The target is the UPF0260 protein YcgN from Gammaproteobacteria: MADTLMSDTPFWQRKTLDEMTDAEWESLCDGCGQCCLHKLMDEDTDEIYFTNVACRQLNIKTCQCRHYERRFEFEPDCIKLTRENLPDFEWLPMTCAYRLLAEGKPLPTWHPLLTGSKAAMHGERISVRHIAVKESEVRDWQDHILNKPSWAE

Our starting binder is a nanobody, numbered sequentially along its chain: QVQLAESGGGLVQAGGSLRLSCAASGRTNLLSAMGWFRQAPGKERDFVAGINFLSRSIYYADSVKGRFTITRDNYKNTLYLQMDSLKPEDTAVYYCKGTRFRTPYSDGYDVWGQGTLVTVSS

Here is the predicted structure of the unmutated complex.
Amino acid sequence: MADTLMSDTPFWQRKTLDEMTDAEWESLCDGCGQCCLHKLMDEDTDEIYFTNVACRQLNIKTCQCRHYERRFEFEPDCIKLTRENLPDFEWLPMTCAYRLLAEGKPLPTWHPLLTGSKAAMHGERISVRHIAVKESEVRDWQDHILNKPSWAE
Amino acid sequence: QVQLAESGGGLVQAGGSLRLSCAASGRTNLLSAMGWFRQAPGKERDFVAGINFLSRSIYYADSVKGRFTITRDNYKNTLYLQMDSLKPEDTAVYYCKGTRFRTPYSDGYDVWGQGTLVTVSS
């Protein structure tokens, strides 16, 4: 009975974040692409602004990184979430599995781990597919500053 | 403006160690990341190691994992590269690189130091 119950319980309910394998850890990402949007800094105040401009390595349609394993060579600003630095990322989207699980909350019902694909996540308009523009399309970065980040809603 | 100055290069025997330093000066609050690249004669500049300042994430090229350690001293605005178990293949000019945040008024850009030579002899 206990073995059957354990095999039916998903790893994200059975394990703490620290107990997860690297594969389990990586599978928590819903692929929304929000963390791949560029940020701007005010030179005088150090204030951070969020934009709808996608990193060059992001395929906006799929919300997948073209060079994921070497992403930091191409984009030094790219963020790698780790168990150790996760508390520092209060700006993560409210729907981000890493944030939710760190706070003891369940995965969203549309999460790819629950539905088997990213289709529901895109359908709920979670991903940046609907708002992102390419760096090559930017003329004035100020026009791309978001009035409020998705996690503020 | 941000300026970068490397130091600590030199000649070392295989199996030895060196510690490189990169001092950042100027508007260092605008740096989003710093890292080390190296260029052997006749080759392109290759990534060695980097650190993202927002996430504190650290990255290594496969060829140096387990042998090199990158660290940052925030108070001194200095990036270090501890290089252990050095091999002749590690011989190169090592460059410090900084990446500036983009601002609402300007694109981000890379800043490079002058380079410091590391020679590893057999």

The site includes target strands carrying Leu40, Met41 and Tyr49, helices carrying Phe72 and Trp141, and loops with acidic Glu43 and Asp77. All three nanobody CDR loops make contact. Nobody has measured binding here: every structure and effect comes from a prediction model. Each trial modifies the reference, our best design so far, initially this starting sequence.

## Trial 1

With S57G+F101P, predicted binding is reduced. In the reference, CDR2's Ser57 rests against target Lys80, and CDR3's Phe101 against target Met41. The variant has no reliable pose. Glycine loosens a backbone while proline constrains it, so either might disturb its loop.

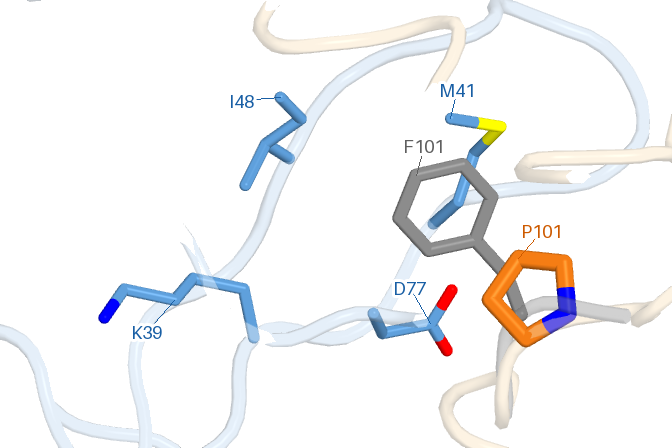
F101P near target Met41 and Ile48, with the old side chain gray, the new one orange and target residues blue. The close-ups each come from a single predicted structure, whose polar contacts are dashed; the discussion ignores those that don't recur across predictions.

## Trial 2

T99E+F101Y comes out behind in the prediction, again without a trustworthy pose. CDR3's Thr99 only grazes target Pro76 and Asp77, so glutamate could bring like charges together. Tyrosine also adds a polar hydroxyl near the target's nonpolar Met41. We cannot separate these effects.

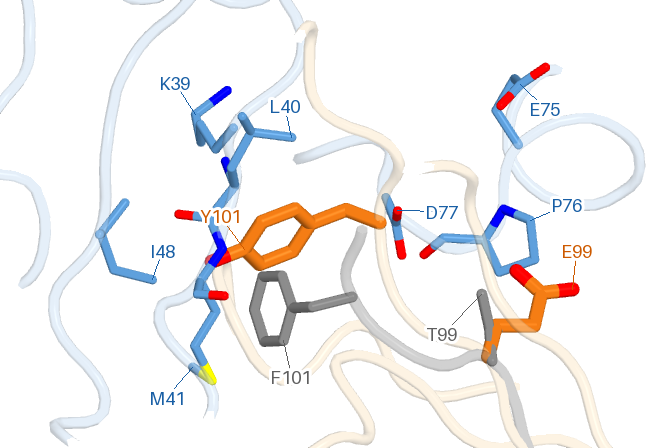
T99E+F101Y laid onto the reference pose, near target Met41, Pro76 and Asp77.

## Trial 3

Y59F is predicted to stabilize the complex. This CDR2 ring keeps its contacts with target Phe72 and Lys80 and adds Arg71 and Cys78. Without the hydroxyl, it probably settles more easily against the nonpolar parts of these residues. This becomes the reference.

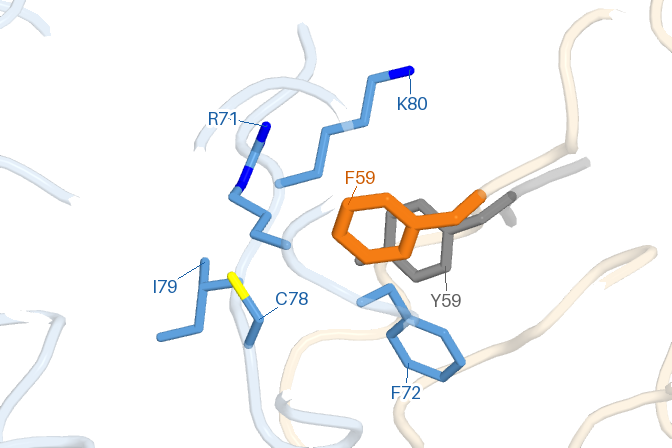
Y59F among target Arg71, Phe72, Cys78 and Lys80.

## Trial 4

R27K+N29S+N52Q+T103I brings a large predicted loss, and the model cannot place the binder confidently. The reference's Arg27 and Thr103 hardly touch the target, but Asn29 hydrogen-bonds to target Asp46, and Asn52 to the backbone of target Pro76. Changing side-chain length could break either bond, though no mutation is isolated.

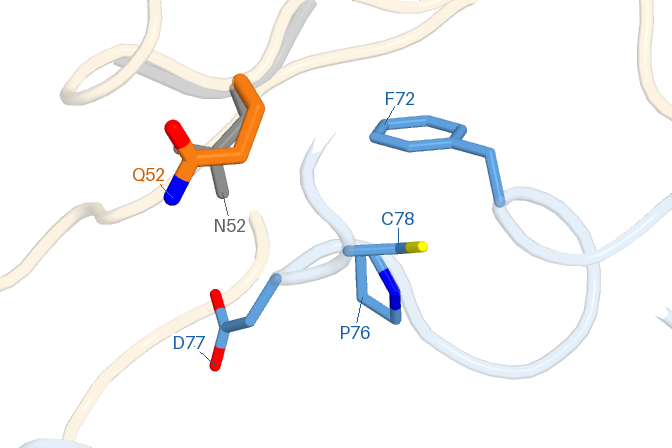
N52Q laid onto the reference pose, beside target Pro76 and Asp77.

## Trial 5

Predicted affinity decreases with P104H. CDR3's Pro104 nestles among target Leu40, Tyr49, Gln142 and Ile145. Histidine keeps Gln142 and reaches Asp42, but gives up the hydrophobic partners, while binder Tyr105 loses its own contact with Gln142. A compact, nonpolar ring seems to suit this patch better.

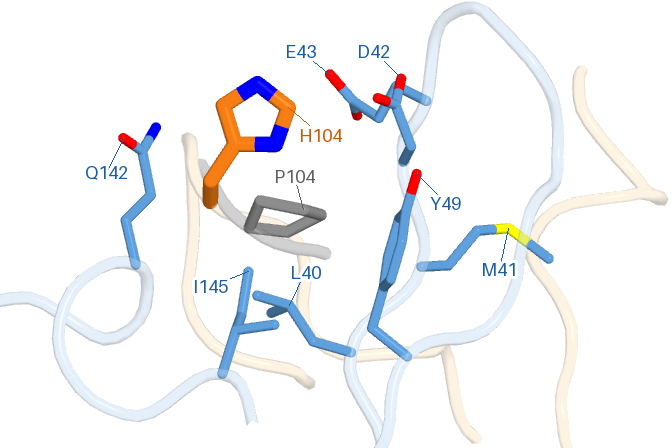
P104H with target Leu40, Asp42, Tyr49, Gln142 and Ile145.

## Trial 6

For M34F+I51V, predicted binding is improved. These CDR1 and CDR2 positions merely brush target Phe72, before and after, so their contacts do not explain the result. Elsewhere, binder Leu54 gains target Met41 and binder Phe101 gains target Glu43, while the Asn29 hydrogen bond disappears. Internal repacking may shift the loops. We carry both mutations forward.

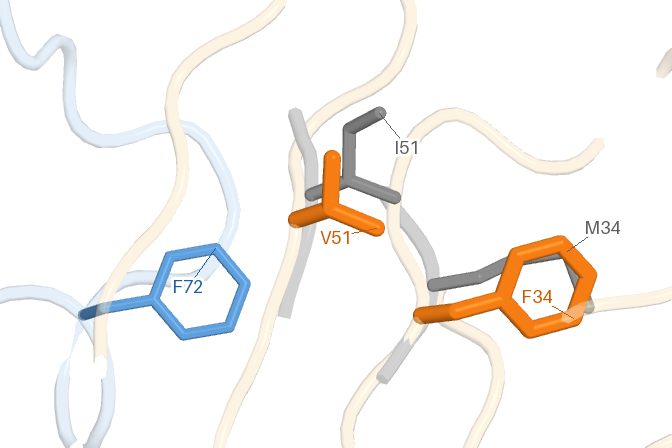
M34F+I51V near target Phe72.

## Trial 7

N29L+Y105N is predicted to destabilize the complex greatly. CDR1's Asn29 now has little contact to lose, whereas CDR3's Tyr105 lies against target Gln142. Removing that broad ring may matter, but with no dependable pose we cannot assign the blame.

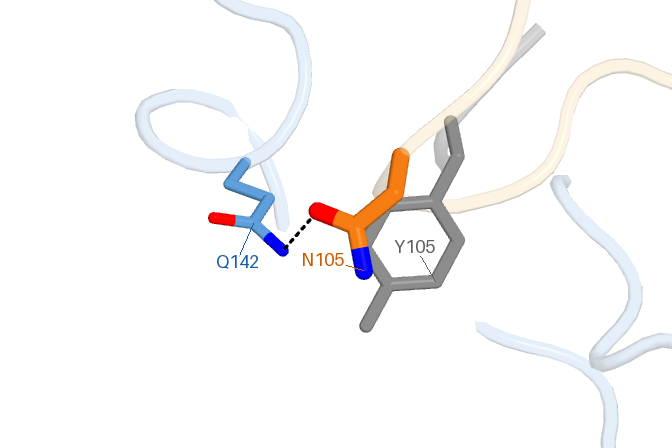
Y105N beside target Gln142.

## Trial 8

R56L+R100N+F101Y+Y105E falls far behind in the prediction, leaving the pose uncertain. In the reference, binder Arg56 forms a salt bridge with target Asp88, and binder Arg100 with target Glu43. Removing both charges and adding a glutamate plausibly suits this acidic surface poorly, although the changes to the binder's aromatic residues may contribute.

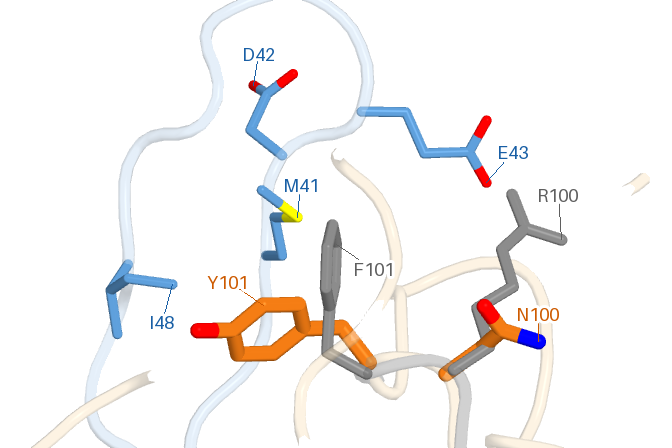
F101Y and R100N near target Met41 and Glu43.

## Trial 9

Predicted affinity decreases sharply with L30A+P104N. CDR1's Leu30 leans on target Glu43, while alanine only skims target Met41. Binder Asn104 makes hydrogen bonds to the backbone of both, but abandons target Leu40, Tyr49 and Ile145. Binder Asn52 also loses its bond to target Pro76. The new polar contacts apparently cannot make up for these losses.

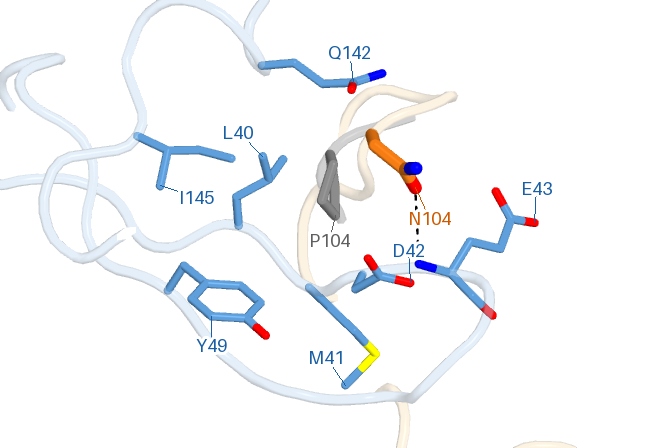
P104N with target Leu40, Met41, Glu43, Tyr49 and Ile145.

## Trial 10

The pair L30R+F59Y gives a large predicted loss, with no convincing pose. Arginine replaces the binder's leucine beside target Glu43, where its charge looks reasonable. Tyrosine restores the hydroxyl near target Phe72, undoing Trial 3, which makes it the likelier suspect.

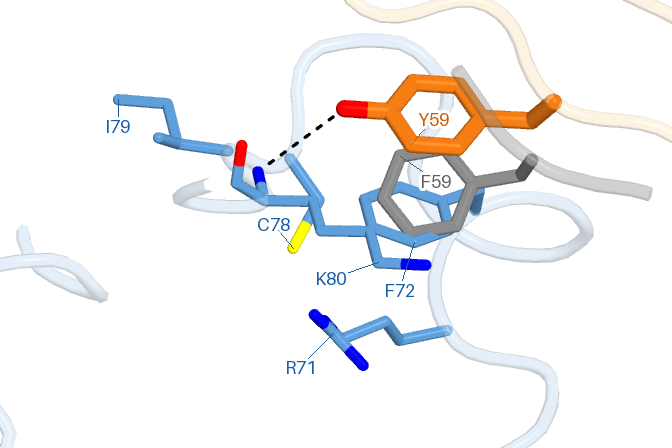
F59Y among target Arg71, Phe72, Cys78 and Lys80.

## Trial 11

L30R+S55Y+T99W+F101M comes out ahead in the prediction. Binder Arg30 turns simple contact with target Glu43 into a salt bridge and a hydrogen bond to its backbone, so arginine can fit here. In CDR2, Tyr55 keeps serine's contacts with target Asn85, Ile79 and Phe89 and adds Asp77.

In CDR3, Trp99 extends from target Pro76 to Phe72. Flexible Met101 retains target Met41, trading Glu43 for Lys39, Leu40 and Asp77. Binder Arg102 loses its links to target His38 and Glu135. Fuller packing and charge pairing probably outweigh that cost, but the credit belongs to the set, and all four enter the reference.

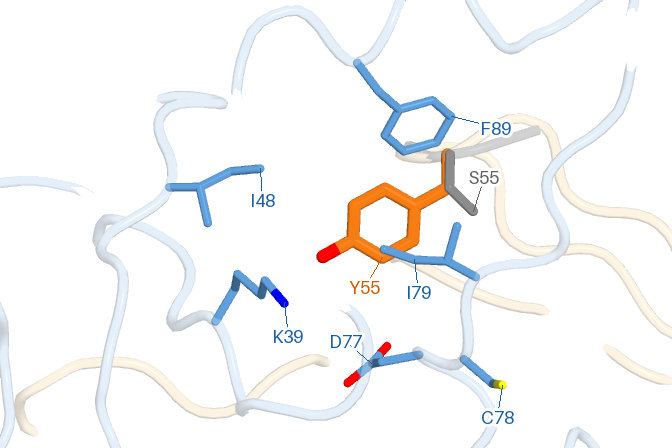
S55Y with target Asp77, Ile79 and Phe89.

## Trial 12

With S32L+R102N, predicted binding is greatly reduced. CDR1's Ser32 hydrogen-bonds to target Asp77; leucine cannot, and touches target Met41 instead. In CDR3, Asn102 preserves arginine's backbone bond to Met41 and contact with Leu40, but no longer reaches target Trp141. Neighboring binder Met101 and Thr103 lose contacts too, suggesting that the disturbance spreads along the loop.

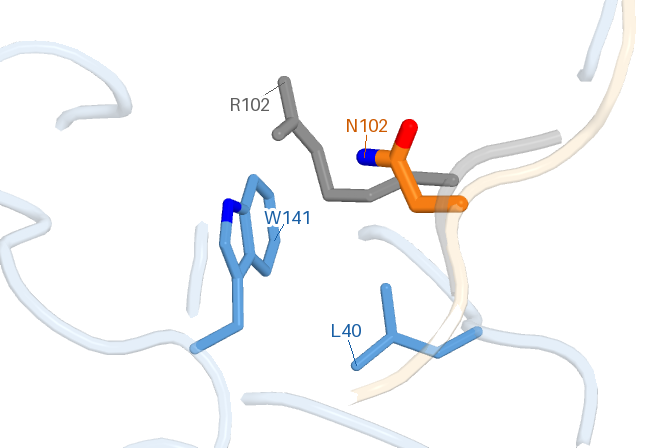
R102N with target Leu40 and Trp141.

## Trial 13

Y55W+Y105R leaves predicted binding essentially unchanged. Like tyrosine, binder Trp55 covers target Ile79 and Phe89; it also reaches Lys39 and hydrogen-bonds to the Asp77 backbone. Binder Arg105 keeps target Glu43 but loses Gln142, which binder Pro104 picks up. Both mutations may be tolerated, or their effects may cancel. The reference stays.

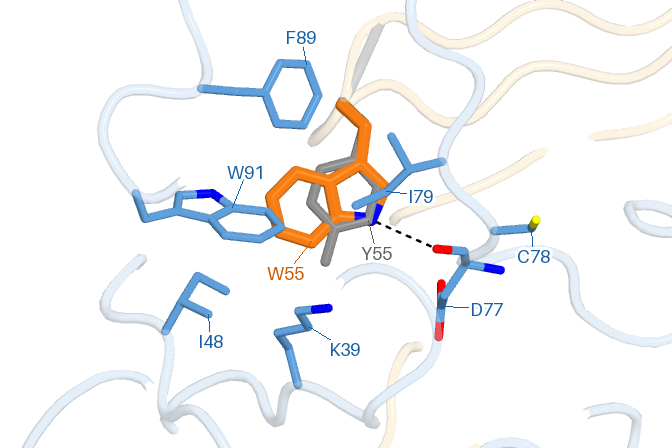
Y55W with target Lys39, Asp77, Ile79 and Phe89.

## Trial 14

A steep predicted loss follows R30S+Y55S+F59Y+W99V, and no pose is well supported. The mutations remove the binder arginine paired with target Glu43, shrink the side chains covering target Ile79 and Pro76, and return the hydroxyl at binder position 59. Together they probably undo much of the earlier gain in fit.

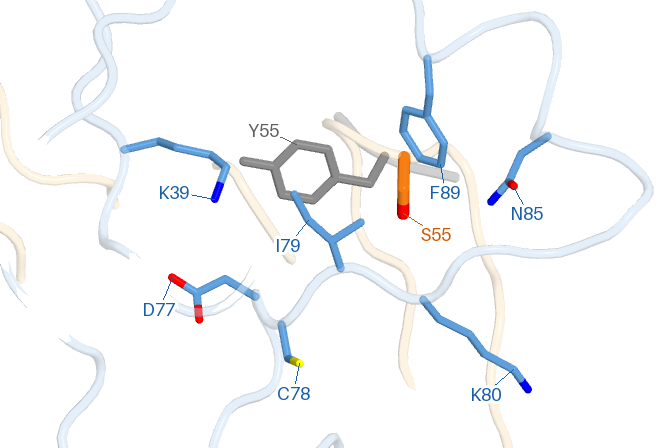
Y55S near target Asp77, Ile79 and Phe89.

## Trial 15

A33M+N52I is predicted to destabilize the complex severely, leaving its arrangement unresolved. CDR1's small Ala33 sits against target Phe72 and Pro76, where methionine may not fit. CDR2's Asn52 hydrogen-bonds to target Asp77 and the Pro76 backbone, which isoleucine's side chain cannot do. Either could account for the loss.

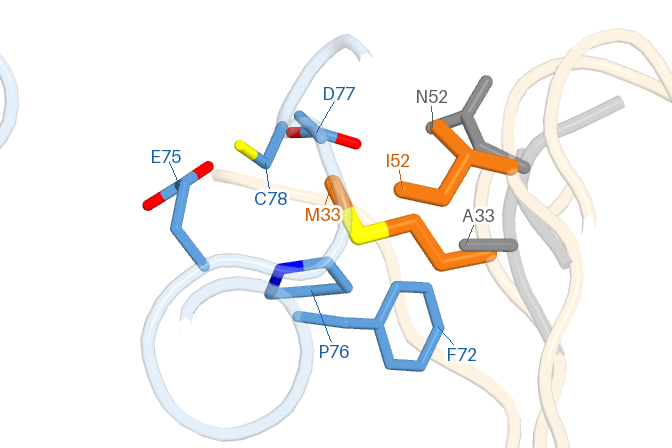
A33M+N52I laid onto the reference pose, near target Phe72, Pro76 and Asp77.

## What this target wants

Our best design comes from Trial 11 and carries L30R+M34F+I51V+S55Y+Y59F+T99W+F101M: QVQLAESGGGLVQAGGSLRLSCAASGRTNRLSAFGWFRQAPGKERDFVAGVNFLYRSIFYADSVKGRFTITRDNYKNTLYLQMDSLKPEDTAVYYCKGWRMRTPYSDGYDVWGQGTLVTVSS

It comes out far ahead of the start in the prediction, with a moderately confident interface.

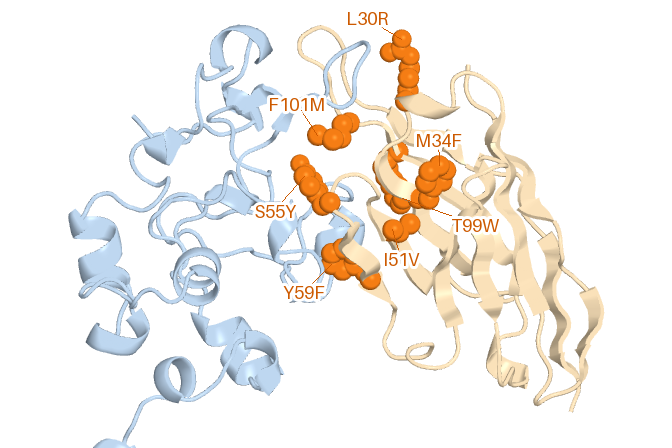
The final complex, with the target pale blue, the binder pale orange and side chains that differ from the start as orange spheres.

The predictions favor nonpolar packing supported by positive charge. The clearest evidence, from single mutations, is for binder Phe59 against target Phe72, and binder Pro104 against target Leu40, Tyr49 and Ile145.

The remaining preferences are inferred from combined mutations. For packing, they point to an aromatic ring at binder position 55 over target Ile79 and Phe89, Trp99 over target Pro76, and Met101 along the target's Leu40 strand. Binder arginines at 30 and 100 pair with target Glu43, Arg56 pairs with target Asp88, and Arg102 reaches target Trp141. Around target Pro76 and Asp77, the favored binder residues are small or polar: Ser32, Ala33 and Asn52.

The predictions argue against a hydroxyl on the ring at binder position 59 and polar replacements for Pro104. More tentatively, they discourage adding acids, removing the salt-bridging arginines, or replacing the hydrogen-bond donors beside target Asp77 with hydrophobic side chains.